Mutations in a minibinder designed against FliT

The target was the flagellar protein FliT from an unclassified Rhodanobacter, possibly one domain of the full protein. Its site was a largely helical surface on which nonpolar side chains lay among charged and polar ones. The binder had 72 residues, arranged as two helices joined by a loop. All structures and binding outcomes described here came from computational prediction, and none was measured experimentally.

Target sequence: MSDSAYAGLQRALDITLQMLAASADGQWQQVAELEAERQPCIRQHGDDQRSRELLTTLHQHNEHLLKRADVAREALERELSQHKYNHRALNVYIASSG

Starting binder sequence: MRREERERLRRRLEKIEKRLVSALRLLRRVEHHGGSSKEERKAALALLRLLIKMLLSNFILIVVEIRREEEE

Modelled complex:
Amino acid sequence: MSDSAYAGLQRALDITLQMLAASADGQWQQVAELEAERQPCIRQHGDDQRSRELLTTLHQHNEHLLKRADVAREALERELSQHKYNHRALNVYIASSG
Amino acid sequence: MRREERERLRRRLEKIEKRLVSALRLLRRVEHHGGSSKEERKAALALLRLLIKMLLSNFILIVVEIRREEEE
């Protein structure tokens, strides 16, 4: 039924908004726990107008999340490759708000 | 418009593939790098695992969009 798929996508959107908030605070472990809950919801989809709008919104937010995560990845990769100051780099990217 | 939209979505898939390859490359560096602390390696692996999972989610969303455009 399309209502079940739509409800799954709505839950995915709610989780995505929580992931955006957690990522802004640098809480990537929380983002990872939320992604584990989100992924099965994304696999469900409907073909009605409400589902199309949800899918588009999810895509835009997911792109934003990916940009933030990619910046964190790039910075962490640089620090690991250079061995400059492991503890400081880790605090900035993973536990900066902690 | 459908053809142009499909091509745009395919380019997004190519970008996701490149990001996935980059993430996997970092994973190999972390696995083979002996100088990092245990906590740094654990944190790096957690972030990489998250990146890969979010890229899979984005891939699913793009595939669903392509299938929708083909049905129209």

In the starting model, the binder's second helix made most of the contacts, running from target Leu90 and Ile94 past Trp28 and Leu66 to Arg52. The first helix reached target His59, Arg73 and Glu77. Each trial mutated the best design so far, called the incumbent, and was compared with it.

Trial 1, Leu51Lys, gave a poorer predicted binder and was discarded. Binder Leu51, in the second helix, had rested against target Arg73, whereas the lysine variant could not be placed on the target reliably. Replacing a nonpolar contact with a positive charge beside an arginine was probably unfavorable.

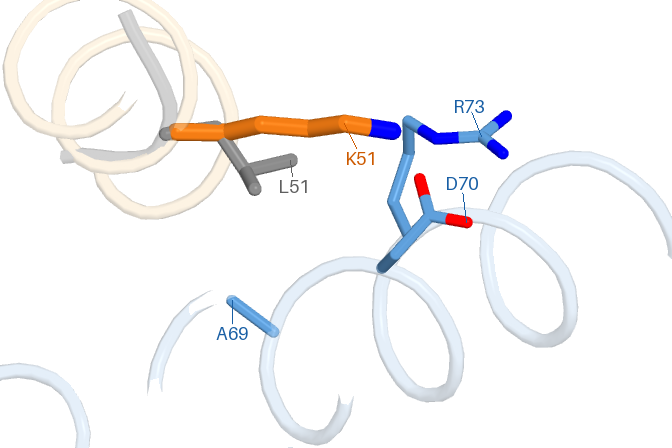
Leu51Lys laid onto the earlier pose near target Ala69, Asp70 and Arg73, with the old side chain gray, the new one orange and target residues blue. Dashes in these pictures mark polar contacts in a single prediction; the description keeps to bonds found in a majority of the models.

In trial 2, Ser57Arg raised the predicted affinity and became the incumbent. The serine, in the second helix, had hydrogen-bonded to target Glu35 and Gln39. The arginine formed a salt bridge with Glu35, despite lying near the like charge of target Arg38. The pose also shifted: binder Arg19 paired with target Asp70, binder Ala46 and Leu47 met target Gln29 and Ala69, respectively, and contacts with target His59 and His83 were lost. The gain may therefore have reflected both the new charge pair and the new seating.

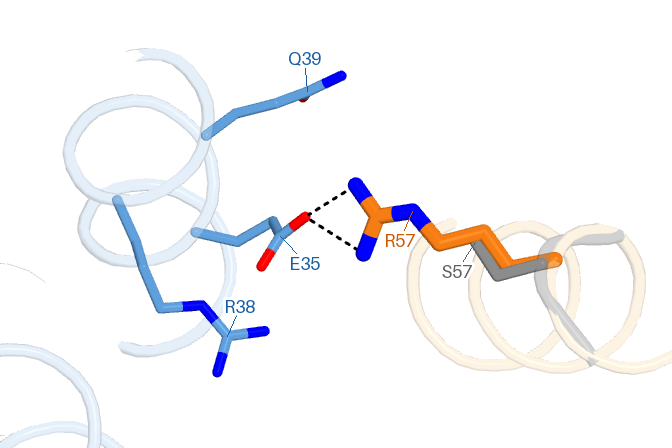
Ser57Arg near target Glu35, Arg38 and Gln39, with the old binder laid onto the new pose.

Glu40Leu, in trial 3, was strongly disfavored by the calculation and was rejected. Binder Glu40, early in the second helix, had no persistent target contact in the incumbent, yet its replacement left the binding mode uncertain. The contacts did not explain this result.

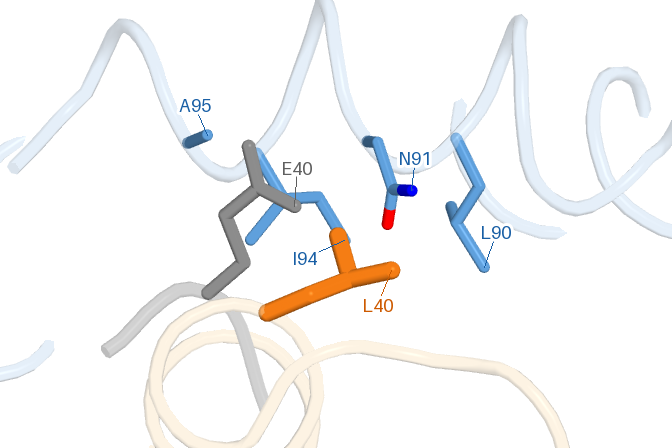
Glu40Leu with target Leu90, Asn91, Ile94 and Ala95.

Trial 4 introduced Ala43Glu, which scored above the incumbent and was kept. The alanine, in the second helix, had only grazed target Trp28 and Gln29. The glutamate hydrogen-bonded to the backbone of both and to the Gln29 side chain, against which it also lay. A carboxylate is well suited to accepting bonds from exposed backbone amides, and these apparently outweighed the loss of a salt bridge between binder Lys53 and target Glu35.

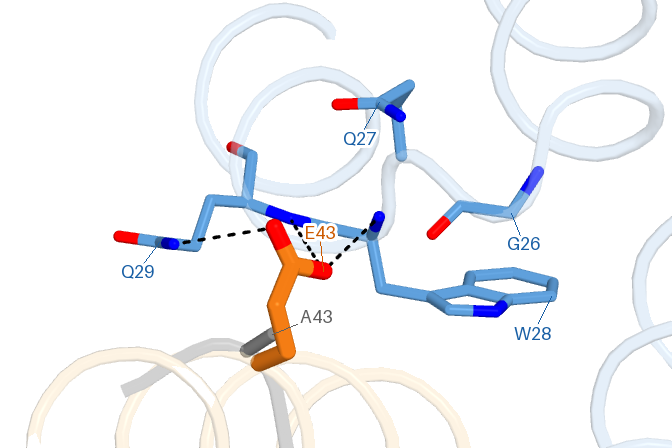
Ala43Glu beside target Gly26, Gln27, Trp28 and Gln29.

Predicted affinity was far lower for Leu26Lys/Leu51Trp in trial 5, and neither mutation was retained. Binder Leu26, in the first helix, had lain against target Arg73, Leu76 and Glu77, and Leu51 against target Ala69 and Arg73. The double mutant had no dependable placement. Charge at position 26 or bulk at position 51 could have been responsible, but the trial did not separate them.

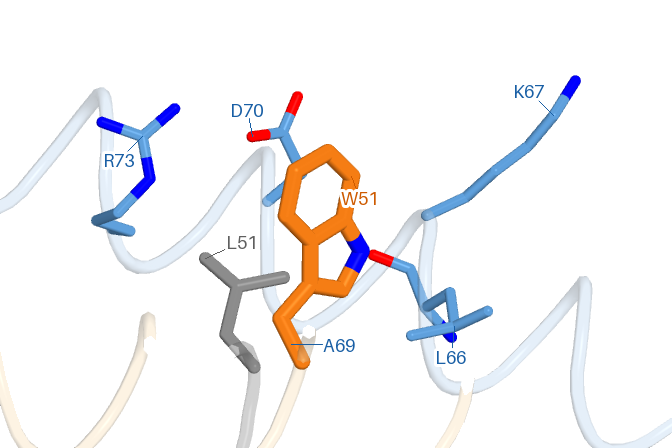
Leu51Trp near target Leu66, Ala69, Asp70 and Arg73.

Ser36Leu/Glu71Ala, in trial 6, was a better predicted binder and became the incumbent. In the binder's loop, Ser36 had scarcely reached target Leu80, whereas the leucine settled against it. Position 71, at the end of the second helix, had no lasting contact before or after. Binder Arg29 also gained contact with Leu80, and the salt bridge from Lys53 to target Glu35 returned. Better nonpolar cover of Leu80 was a plausible cause, although neither mutation was tested alone.

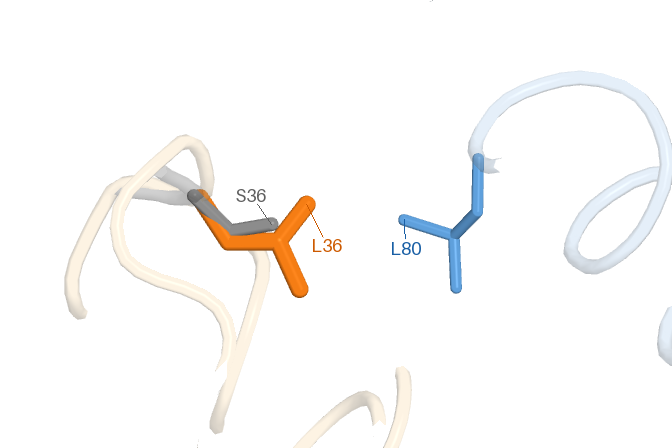
Ser36Leu beside target Leu80.

In trial 7, Ser37Pro left the predicted affinity essentially unchanged and was not adopted. Neither serine nor proline at this loop position engaged the target consistently. The salt bridge between binder Arg29 and target Glu77 disappeared without evident cost.

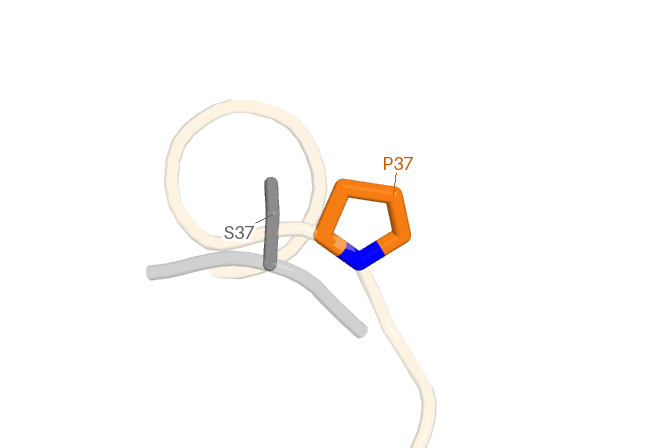
Ser37Pro, with no target residue close enough to be drawn.

Ser37Pro/Arg67Ser scored level with the incumbent in trial 8 and was set aside. Neither the loop position nor position 67, late in the second helix, held a target contact before or after mutation. Binder Arg29 and His33 lost touch with target Leu80, which the calculation tolerated.

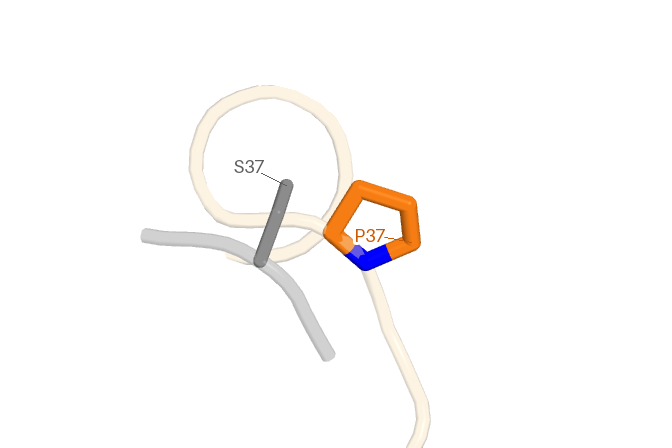
Ser37Pro from the double mutant, with no target residue within drawing range.

Leu47His, in trial 9, was expected to hurt binding severely and was dropped. Binder Leu47, in the second helix, had sat among target Trp28, Ala69 and Ala72, and with histidine no convincing complex emerged. A flat, polar imidazole probably suited this nonpolar patch poorly.

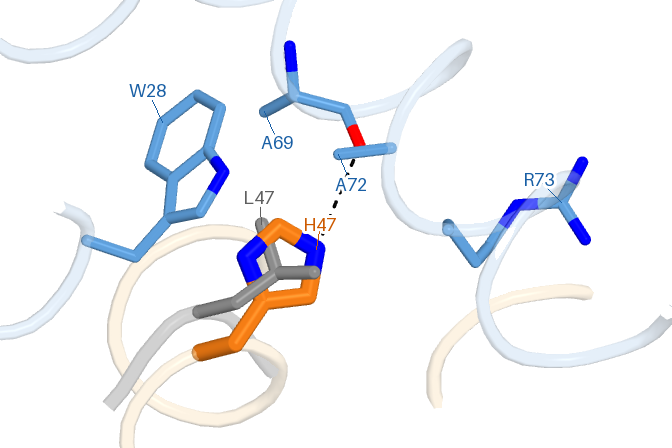
Leu47His among target Trp28, Ala69, Ala72 and Arg73.

Trial 10, Leu61Ile, was neither favored nor disfavored, and the incumbent stood. This second-helix position had touched target Ile42 and Leu58 in the starting model, but by this stage neither leucine nor isoleucine made a stable contact. A new contact between binder His33 and target Tyr85 brought no clear benefit.

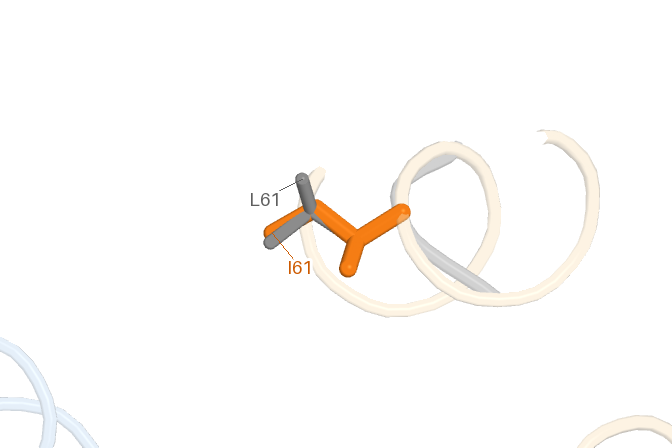
Leu61Ile, with no target residue near enough to show.

In trial 11, Leu47Ile scored below the incumbent and was not kept. Isoleucine preserved the contacts with target Trp28 and Ala72 but lost that with Ala69, and a new contact between binder Met54 and target Asn62 did not compensate. Since the two side chains are isomers, the patch appeared to select for shape as well as nonpolar character.

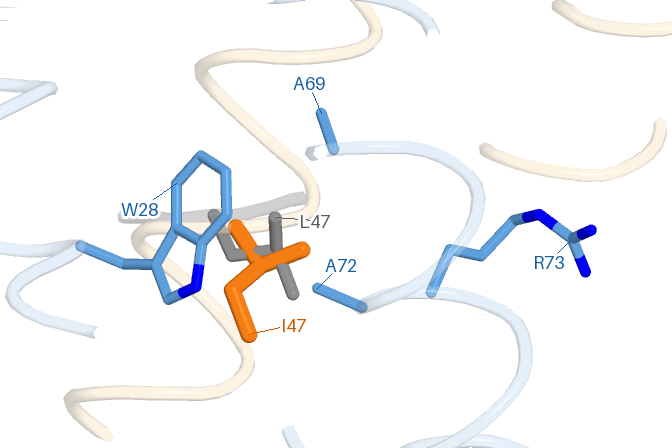
Leu47Ile among target Trp28, Ala69, Ala72 and Arg73.

Leu26Glu/Met54Leu, in trial 12, was a much poorer predicted binder and was rejected. Binder Leu26 had covered target Arg73, Leu76, Glu77 and Leu80, while Met54, in the second helix, had lain on target Leu65 and Leu66. The variant's position on the target was unresolved. A carboxylate beside Glu77 and two leucines could have been costly, as could a branched replacement for the flexible methionine, and the effects were not separable.

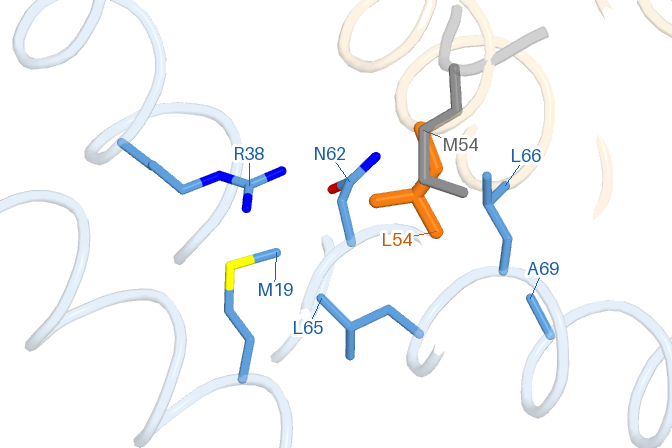
Met54Leu near target Met19, Arg38, Asn62, Leu65, Leu66 and Ala69.

Trial 13, Met54Lys, sharply lowered the predicted affinity and was discarded. The methionine's contacts with target Leu65 and Leu66 gave way to a complex that could not be modelled with confidence. Lysine is similarly long and flexible, so the likely problem was its charge against two leucines.

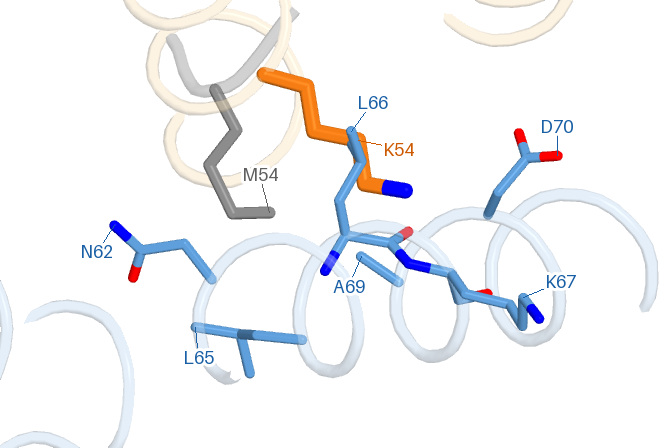
Met54Lys laid onto the earlier pose near target Asn62, Leu65, Leu66 and Ala69.

Arg29His made no appreciable difference to predicted binding in trial 14 and was not carried forward. The arginine, in the first helix, had formed a salt bridge with target Glu77 and leaned on Leu80. Histidine only brushed Leu80, and binder His33 lost its contact there too. As in trial 7, the salt bridge seemed dispensable.

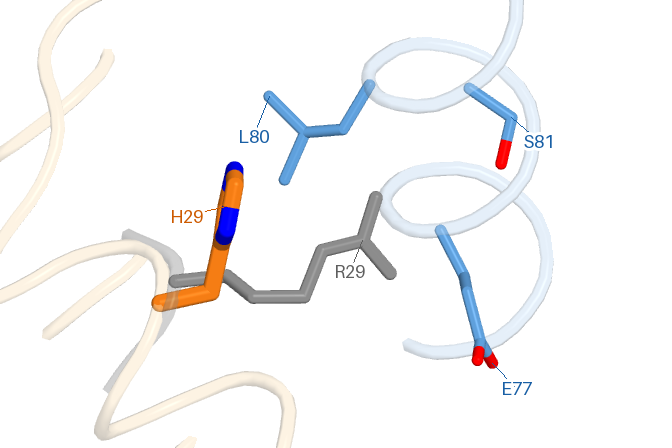
Arg29His near target Glu77, Leu80 and Ser81.

In trial 15, Leu50Met scored about the same as the incumbent, which was retained. The leucine, in the second helix, had contacted target Trp28, Val31 and Glu35, and methionine kept the latter two. This position apparently accepted another nonpolar side chain of similar size.

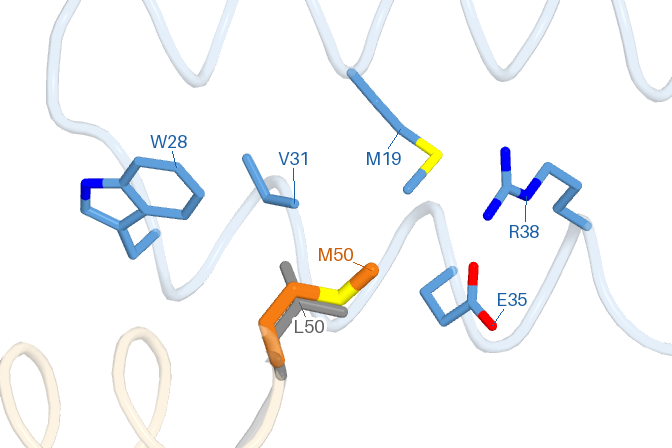
Leu50Met near target Trp28, Val31 and Glu35.

Trial 16 applied Leu51Lys to the current incumbent, where it was heavily disfavored by the calculation and again rejected. The leucine had bridged target Ala69 and Arg73, and the lysine variant once more lacked a well-defined binding mode. A penalty in both backgrounds supported the inference that a positive charge was unsuitable here.

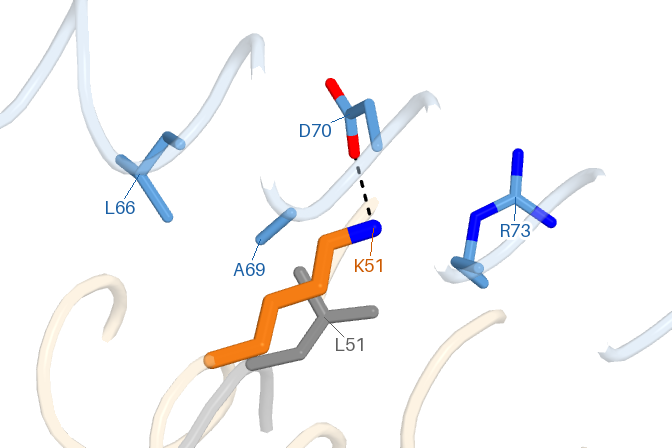
Leu51Lys near target Leu66, Ala69, Asp70 and Arg73.

Arg19Asn, in trial 17, was neutral for predicted affinity and was not adopted. Binder Arg19, in the first helix, by then only skimmed target Asp70, and asparagine made no regular contact. The salt bridge seen in trial 2 had already faded, so there was probably little to lose.

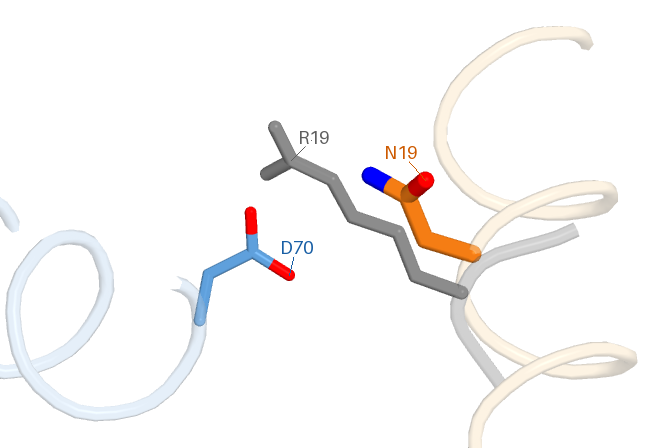
Arg19Asn near target Asp70.

The best design overall was that of trial 6, carrying Ser36Leu/Ala43Glu/Ser57Arg/Glu71Ala. It was a far better predicted binder than the starting design, and its interface was modelled with confidence.

Final binder sequence: MRREERERLRRRLEKIEKRLVSALRLLRRVEHHGGLSKEERKEALALLRLLIKMLLRNFILIVVEIRREEAE

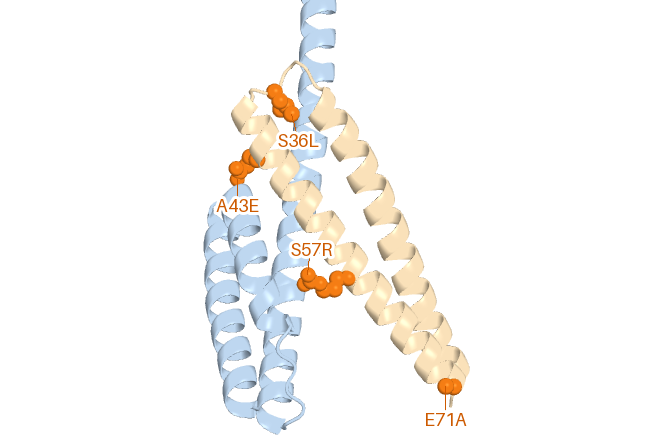
The final complex, with the target pale blue, the binder pale orange and side chains that differ from the start as orange spheres.

Overall, the predictions favored a nonpolar core on the binder's second helix: leucine at 47 against target Trp28, Ala69 and Ala72, leucine at 51 against Ala69 and Arg73, and methionine at 54 against Leu65 and Leu66. Binder position 50 accepted leucine or methionine. Leucines at binder positions 26 and 36 extended this surface to target Leu80, although both were varied only alongside other mutations. Around the core, the calculation favored glutamate at binder position 43, bonding to the target backbone at Trp28 and Gln29, and arginine at 57, pairing with target Glu35.

The predictions argued against lysine at binder positions 51 and 54, histidine or even isoleucine at 47, and, for reasons the contacts left unclear, leucine in place of Glu40. Both double mutants that placed a charge at 26 were also strongly disfavored. The substitutions tried at binder positions 19, 29, 37, 61 and 67 had little effect on predicted binding.